Changing a minibinder against bactofilin

The starting design is a 92-residue minibinder that rests its strands, loops and a helix against bactofilin from Paenibacillus.

Starting design: EEREIFVLPMPAKGIKLPPRREEYEFMGKKVTVSIFRVRDFVFVDVEAPGDLPEKIVEKMADIIEEGRVVISDEEILEVFEEALEELEEEEE

Target: MNEHVQDLRLVGTSEMAGGIFGKIRITGDAKLMGHVACSQLSLTGTAKLQGDLKAGRLKFTGELQVNGSLRGGILGGMGELRGEMGIRGEEIVLSGMLHSGGPIEAEKLDIRGAVETASVVNAERTTIRLYGPSQVGEIVGGTIVVRRSRGLGLKSLVQPSVETRLSAALIEGDEVYIEYTRADLVRGNTVKVGPGCEIGRIEYRQSFETHAKSKTGPAERL

Computed backbone of the complex, before any changes:
Amino acid sequence: MNEHVQDLRLVGTSEMAGGIFGKIRITGDAKLMGHVACSQLSLTGTAKLQGDLKAGRLKFTGELQVNGSLRGGILGGMGELRGEMGIRGEEIVLSGMLHSGGPIEAEKLDIRGAVETASVVNAERTTIRLYGPSQVGEIVGGTIVVRRSRGLGLKSLVQPSVETRLSAALIEGDEVYIEYTRADLVRGNTVKVGPGCEIGRIEYRQSFETHAKSKTGPAERL
Amino acid sequence: EEREIFVLPMPAKGIKLPPRREEYEFMGKKVTVSIFRVRDFVFVDVEAPGDLPEKIVEKMADIIEEGRVVISDEEILEVFEEALEELEEEEE
């Protein structure tokens, strides 16, 4: 049913209006002035969209900034992804930096790098492998795993891991495992606190475990 | 396919270079390395079957910890290629 939907290929430095497309392939530096809907967007380089983006599949390497809302099915890439009015996908898989000016919503969120939002991260499965400082308002969902990655630079060349932490006001899920995380409140059925955490308060229904190299406030069974 | 990420700090703020992607063949397996920069970091993303990404990243870390100065994409790729050679020697 896409017989009259055109594909688009942009190479070099480009500026164009938004629209509805099939496949979009961008290599270089592109600016899209309106709302964009497409079945696939492939980007190598830098793209700035002034409006909303709806993409069935997004794959990028470089920098993608969406000043409106970013929505789609499979959103993946390497580099920096910015959605200034929120980001929603079925799967969001990114190596690098994820910034949202609104909520981040998904079935699966898999970030290797860092996450920034003053709002909520809400996914059925959230996995964050920390490679830099992350700041979120809240993380809610089913399974939540925050870990420090083994590949966090060279021991002799990298500033100590103190700057590689996630900060949140609330982390709440069915199963929660966190490392190197500062949070005011962690709540869940199963809560396991790994090394490097500073947690104000814990609330749990089934079990709670902590680590000798973490600091937690009171833990209360619900 | 599996992935592992190796992160290098940038000594100076924010040199913007385009992302770079290279494909290699290692003992019959495809290995893809991508180099990109975000804020003050250089990310080296290694994608390959099995435990190759982890092995490659660990070997690269060992090589750089021995004193290799790594600033450019070419220097990063030289270390990556050296890591592959060392792994091949160990597998034989």
């Amino acid at each position: 049913m896409n017989e009259h939907v055109q594909d688009l290929r942009l190479v070099g430095t480009s500026e164009m209006a938004g629209g509805i497309f099939g496949k979009i392939r961008i290599t270089g530096d592109a600016k899209l002035m309106g709302h964009v809907a497409c079945s696939q967007l492939s980007l190598t380089g830098t793209a700035k969209l002034q409006g909303d983006l709806k993409a069935g599949r997004l794959k990028f390497t470089g920098e993608l900034q969406v000043n409106g809302s970013l929505r789609g099915g499979i959103l993946g890439g390497m580099g920096e992804l910015r959605g200034e009015m929120g980001i929603r996908g079925e799967e969001i898989v990114l190596s690098g930096m994820l910034h949202s000016g609104g909520p981040i919503e998904a079935e699966k969120l898999d970030i290797r790098g860092a996450v920034e939002t003053a709002s909520v991260v809400n996914a059925e499965r959230t996995t964050i492998r920390l490679y830099g400082p992350s700041q979120v308002g809240e993380i809610v969902g089913g399974t939540i795993v925050v870990r420090r990655s083994r590949g966090l630079g060279l021991k002799s060349l990298v500033q100590p891991s103190v700057e590689t932490r996630l900060s949140a006001a609330l982390i709440e899920g069915d199963e929660v495992y966190i490392e190197y995380t500062r949070a005011d409140l962690v709540r869940g059925n199963t809560v396991k606190v790994g090394p490097g955490c500073e947690i104000g308060r814990i609330e749990y229904r089934q079990s709670f475990e902590t680590h000798a190299k973490s600091k937690t406030g009171p833990a209360e069974r619900l | 396919e599996e992935r592992e990420i190796f992160v290098l700090p940038m000594p100076a703020k924010g040199i913007k270079l385009p992302p770079r992607r290279e494909e290699y063949e290692f003992m019959g397996k495809k290995v893809t390395v991508s180099i990109f920069r975000v804020r003050d970091f250089v990310f080296v993303d290694v994608e390959a079957p099995g435990d190759l990404p982890e092995k490659i990243v660990e070997k690269m870390a060992d090589i750089i910890e021995e004193g290799r100065v790594v600033i450019s994409d070419e220097e990063i790729l030289e270390v990556f290629e050296e890591a592959l050679e060392e792994l091949e020697e160990e597998e034989e």

All structures and binding outcomes here are computational predictions, and none is measured by experiment.

The binder's F36, V38 and F43 cover a glycine-rich surface around target M78, G79, G96, M97 and Y131. Its first strand runs past target R112 and Y131, while its helix meets the target loop carrying R150 and L154. Each round starts from the best design so far and is compared with it.

Round 1 tries F36H+I64V. F36, on the third strand, lies against target M78, G79 and S95, and the helix residue I64 touches target L154. The modelled interaction gets weaker, with no reliable placement of the binder. A more polar ring and a shorter side chain may both reduce nonpolar contact.

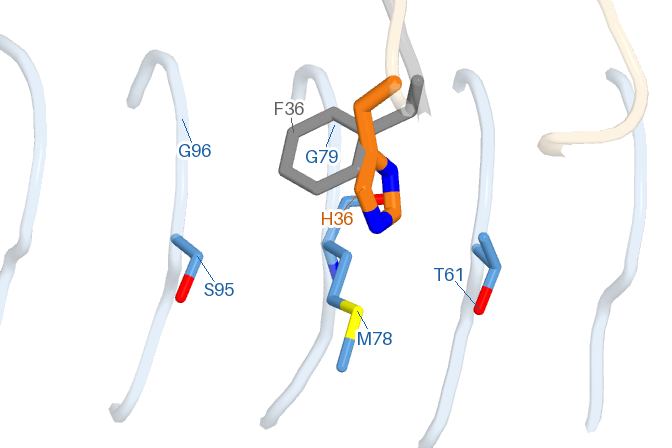
F36H, with the old side chain gray and the new one orange, beside target M78, G79 and S95 in blue. The close-ups each come from a single predicted structure, whose polar contacts are dashed; only those that persist from model to model count as bonds in the text.

Round 2 makes E4L+F36N+E54A. E4, on the first strand, grazes target R112 and its surroundings, F36 covers target M78, and E54 on the helix forms a salt bridge with target R150. The predicted loss is large, and the binder's position becomes uncertain. Giving up both a ring and a charge pair is a plausible cause.

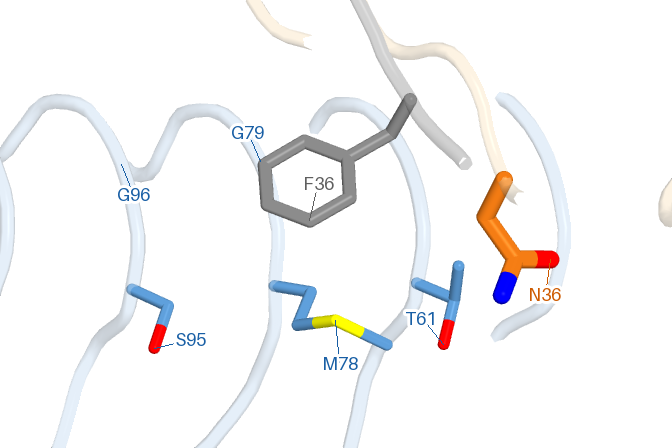
F36N near target M78, G79 and S95.

Round 3 combines E4S+R39E. E4 is peripheral, while the loop residue R39 pairs with target E80 and E116, touches target M97 and sits near the positive target R82. The combination is predicted to impair binding. No dependable pose emerges, but glutamate would probably repel the acidic partners that arginine attracts.

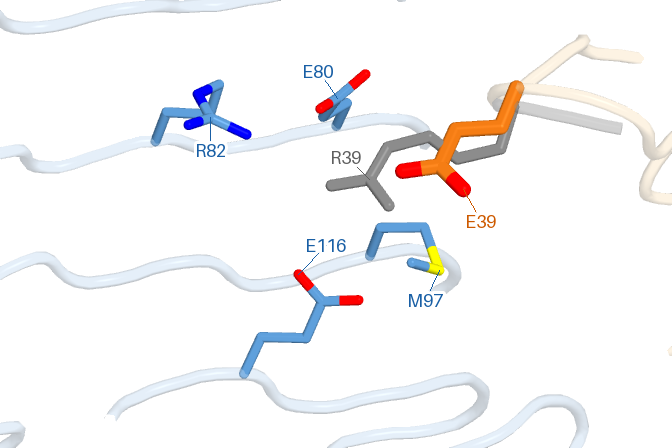
R39E among target E80, R82, M97 and E116.

Round 4 alters the helix with V57I+E65G. V57 has no lasting target contact, and E65 leans on target L154. Predicted binding is about the same, so the starting design stays. I57 only brushes target G151 and L154, G65 loses its contact, and binder F6 and V38 leave target L154 and M97, respectively. These contacts may matter little in this pose.

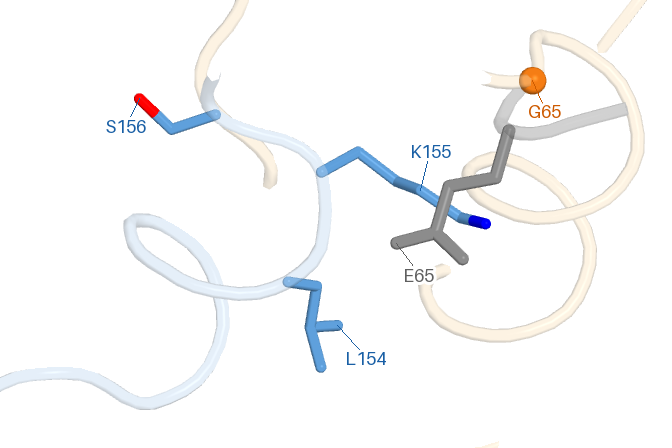
E65G beside target L154, K155 and S156.

Round 5 introduces E4L+F36I+R39A, replacing the peripheral glutamate, the ring over target M78 and the arginine paired with target E80 and E116. This is expected to hurt, and the model cannot place the binder reliably. Alanine cannot form salt bridges, and isoleucine, though nonpolar, may be a poor substitute for a flat ring.

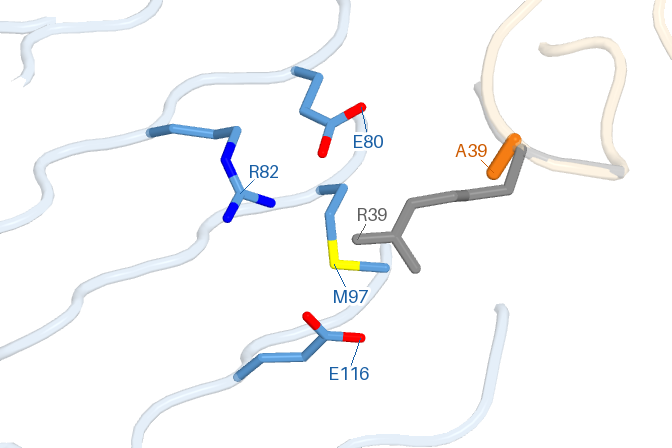
R39A with target E80, R82, M97 and E116.

Round 6 tests E4Q+F43L+E54A. E4 makes only glancing contacts, F43 on the fourth strand rests on target G96 and Y131, and E54 pairs with target R150. The variant is predicted to bind far more weakly and has no clear pose. Lost aromatic packing or the missing salt bridge could be responsible.

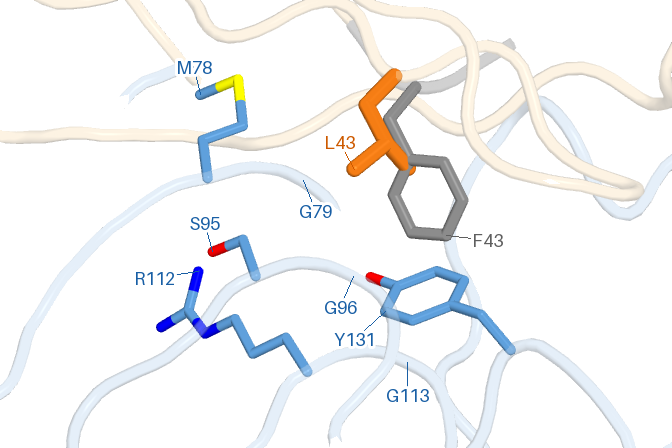
F43L near target G96, G113 and Y131.

Round 7 pairs R39E+D45H. R39 bridges to target E80 and E116, while D45, on the fourth strand, touches target M78 and hydrogen-bonds to target S95. The result is a predicted loss. With no trustworthy pose to inspect, charge repulsion at binder position 39 and crowding at 45 remain guesses.

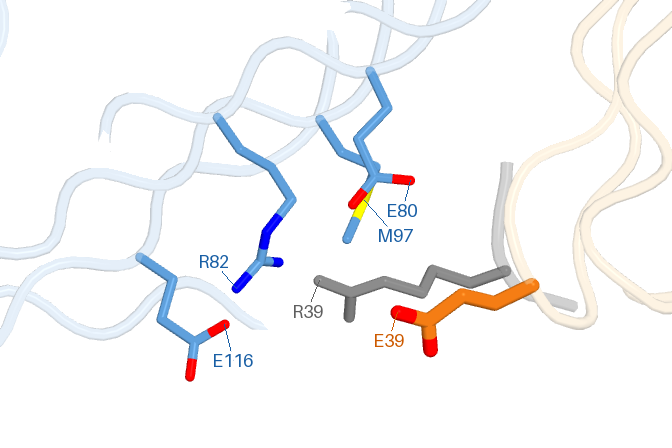
R39E alongside target E80, R82 and E116.

Round 8 makes L8E+V38A. L8, on the first strand, contacts target L154, and V38, on the third, sits against target G79 and M97. The modelled interaction weakens and the placement is uncertain. Both changes remove nonpolar surface, which these partners probably favor.

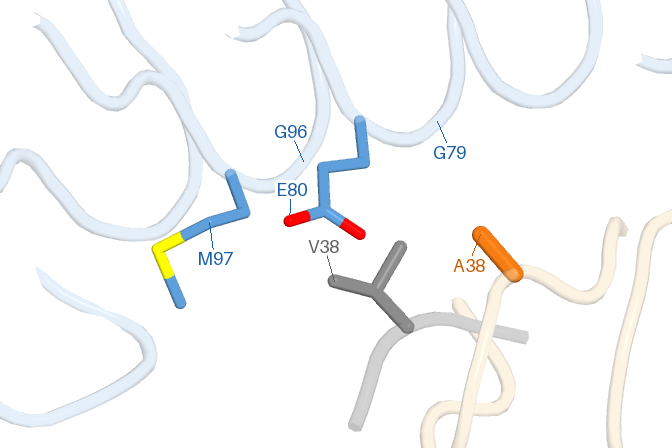
V38A beside target G79, G96 and M97.

Round 9 tries P9E+F43W. P9, on the first strand, touches target V158, and F43 lies on target G96 and Y131. The design is predicted to bind much more tightly, and both changes are carried forward.

The binder shifts. E9 forms a backbone-to-backbone hydrogen bond with target L152 and also bonds to target S161, while W43 stays on target Y131. Binder F6 gains target R150 and G151, I5 trades target S95 and R112 for R129, and binder R3 loses its bond to target R112. Proline lacks a backbone NH, so replacing it may let the strand pair with the target loop. Tryptophan also offers a broader ring, and the two contributions cannot be separated.

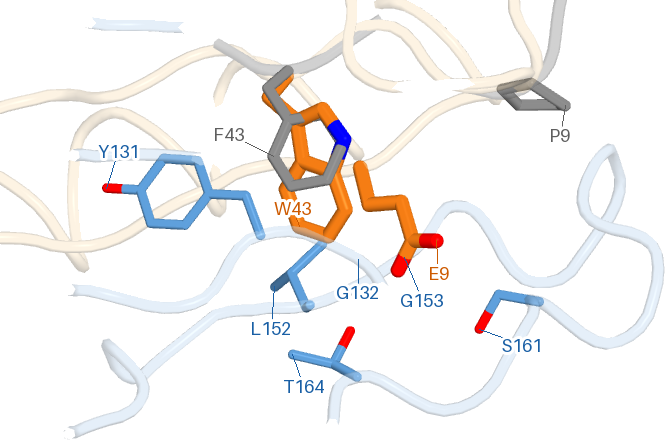
P9E+F43W with target Y131, G132, L152 and S161.

Round 10 applies D45Y+E65K to this design. D45 now forms a salt bridge with target R112 and a hydrogen bond with target Y131, while E65 bonds to the backbone of target K155. The pair is expected to hurt greatly. The pose moves again, with Y45 against target M78 and S95, and K65 touching target L157 close to the positive K155. The lost charge pair and new repulsion likely contribute.

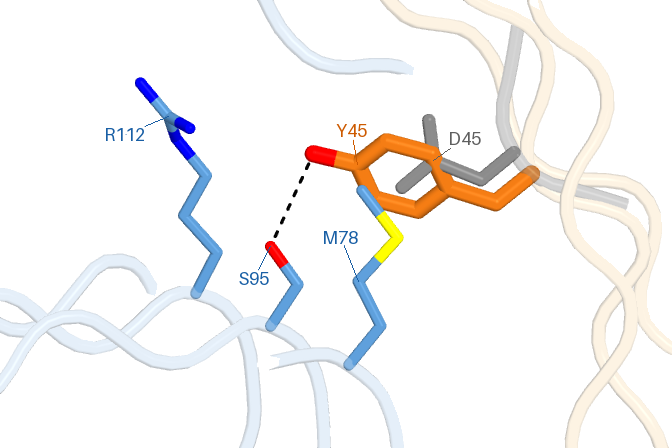
D45Y near target M78, S95 and R112.

Round 11 makes V7I+R37K+V38I. V7 touches target Y131 and pairs its backbone with target R150 and L152. R37 skims target G96, and V38 contacts target G96 and Y131. The set is predicted to improve binding and is kept.

I7 preserves the valine's contacts, K37 has no steady partner, and I38 lies on target G96 and G113. Elsewhere, I5 regains target R112, E9 bonds to the backbone of target V162, and W43 reaches target G132. Slightly larger branched side chains may fill the interface better, though no change is tested alone.

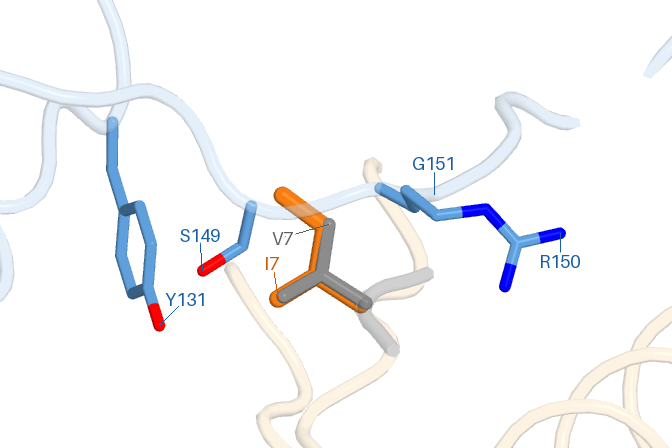
V7I beside target Y131, S149, R150 and G151.

Round 12 tests F6L+A61G+E65R. F6 spans target R150, G151 and L152, and A61 on the helix lightly meets target L152 and L154. E65 rests on target L154 and K155 and bonds to the backbone of target K155 and S156. The modelled interaction gets weaker. L6 keeps only target R150, G61 has no stable contact, and R65 lies on target L157. Arginine probably cannot replace glutamate as an acceptor for backbone NH groups, and leucine covers less of the loop.

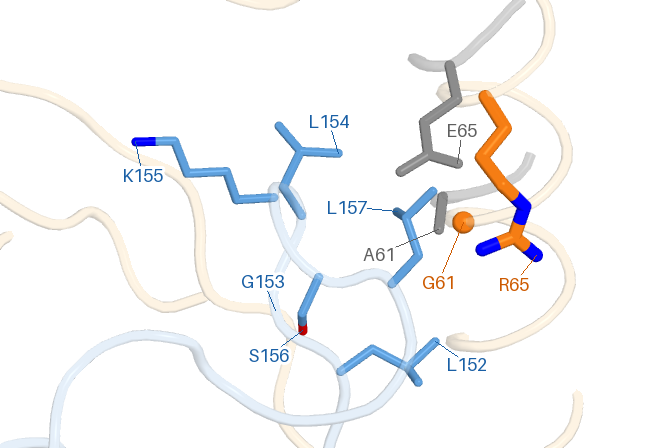
E65R+A61G along the target loop from L152 to L157.

Round 13 introduces E9D+R21Y+I35V. E9 bonds to target L152 and V162. R21, on the second strand, touches target M78 and bonds to target S95, while I35 just reaches target M78. A large predicted loss follows, without a reliable pose. Aspartate may be too short to reach target V162, and tyrosine may fit poorly where flexible arginine lies.

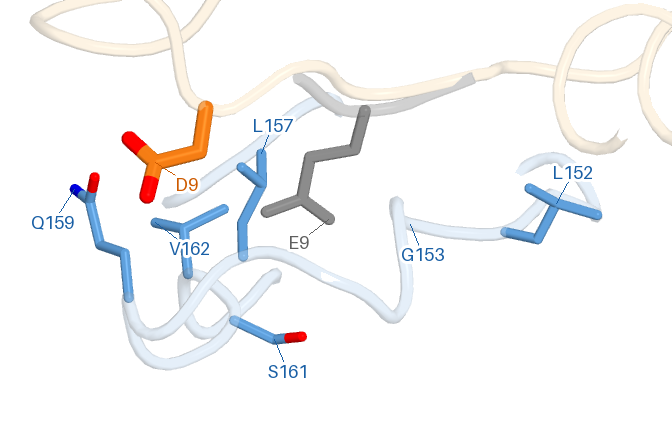
E9D near target L152, S161 and V162.

Round 14 combines E9L+F36N+D45N. E9 holds the target loop, F36 covers target M78, S95, G96 and Y131, and D45 engages target R112 and Y131. Together they are predicted to impair binding severely. In a shifted pose, L9 keeps the backbone bond to target L152 but loses target V162. N36 moves to target G62 and G79, N45 to target M78 and S95, and binder R21 approaches the positive target K59. Removing several anchors at once probably lets the binder slide.

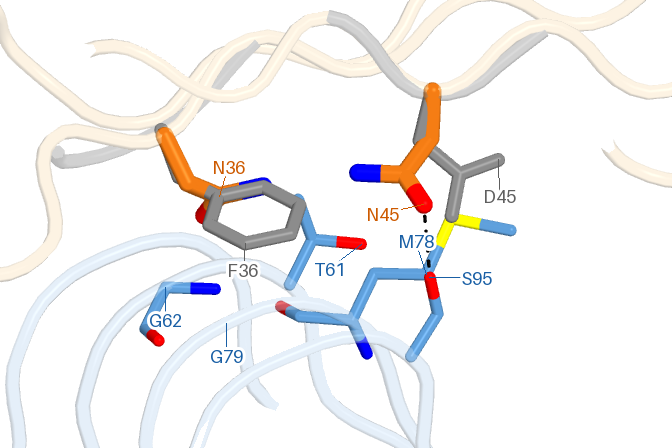
F36N+D45N with target G62, M78, G79 and S95.

Round 15 tries I5V+D45N. I5 lies against target R112 and R129, and D45 pairs with that same R112 and bonds to target Y131. The modelled interaction gets much weaker. V5 only grazes target R112 and R150, N45 has no steady contact, and binder E9 and W43 both lose target V162. Asparagine is close to aspartate in size, which points to charge, although the shorter valine may share the blame.

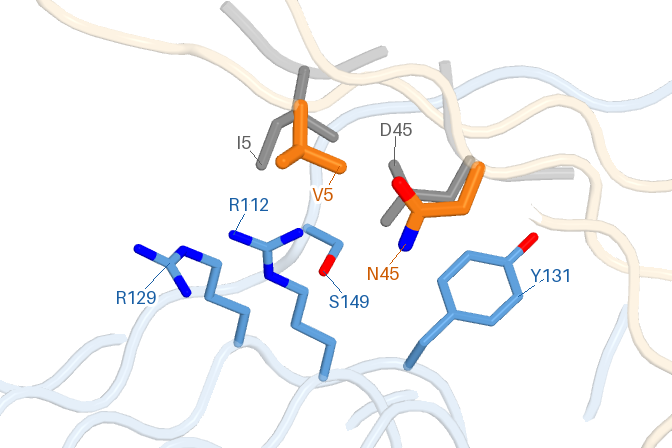
I5V+D45N beside target R112, R129 and Y131.

The best design overall comes from round 11 and carries V7I+P9E+R37K+V38I+F43W. It is predicted to bind far more tightly than the start, with a confidently modelled interface.

Final design: EEREIFILEMPAKGIKLPPRREEYEFMGKKVTVSIFKIRDFVWVDVEAPGDLPEKIVEKMADIIEEGRVVISDEEILEVFEEALEELEEEEE

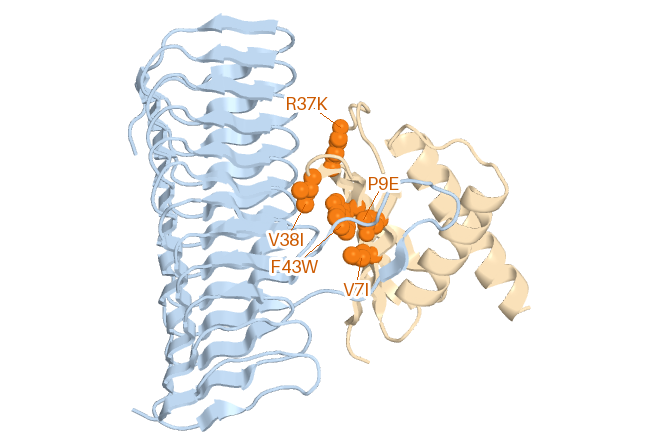
The final complex, with the target pale blue, the binder pale orange and the side chains of V7I+P9E+R37K+V38I+F43W as orange spheres.

The predictions favor a binder whose first strand pairs with the backbone of target R150 and L152, with nonpolar side chains at positions 5 to 8 and glutamate at 9. Over the glycine-rich surface and target Y131, they favor broad aromatic rings at binder positions 36 and 43 and isoleucine at 38. Complementary polar groups surround this core: R39 faces target E116, D45 and E47 face target R112, E54 faces target R150, and E65 meets the backbone of target K155 and S156.

Because the changes come in groups, each preference is an inference. The predictions argue against proline at binder position 9, smaller or more polar side chains in the nonpolar core, removing or reversing the charges at 39, 45 and 54, and a positive residue at 65.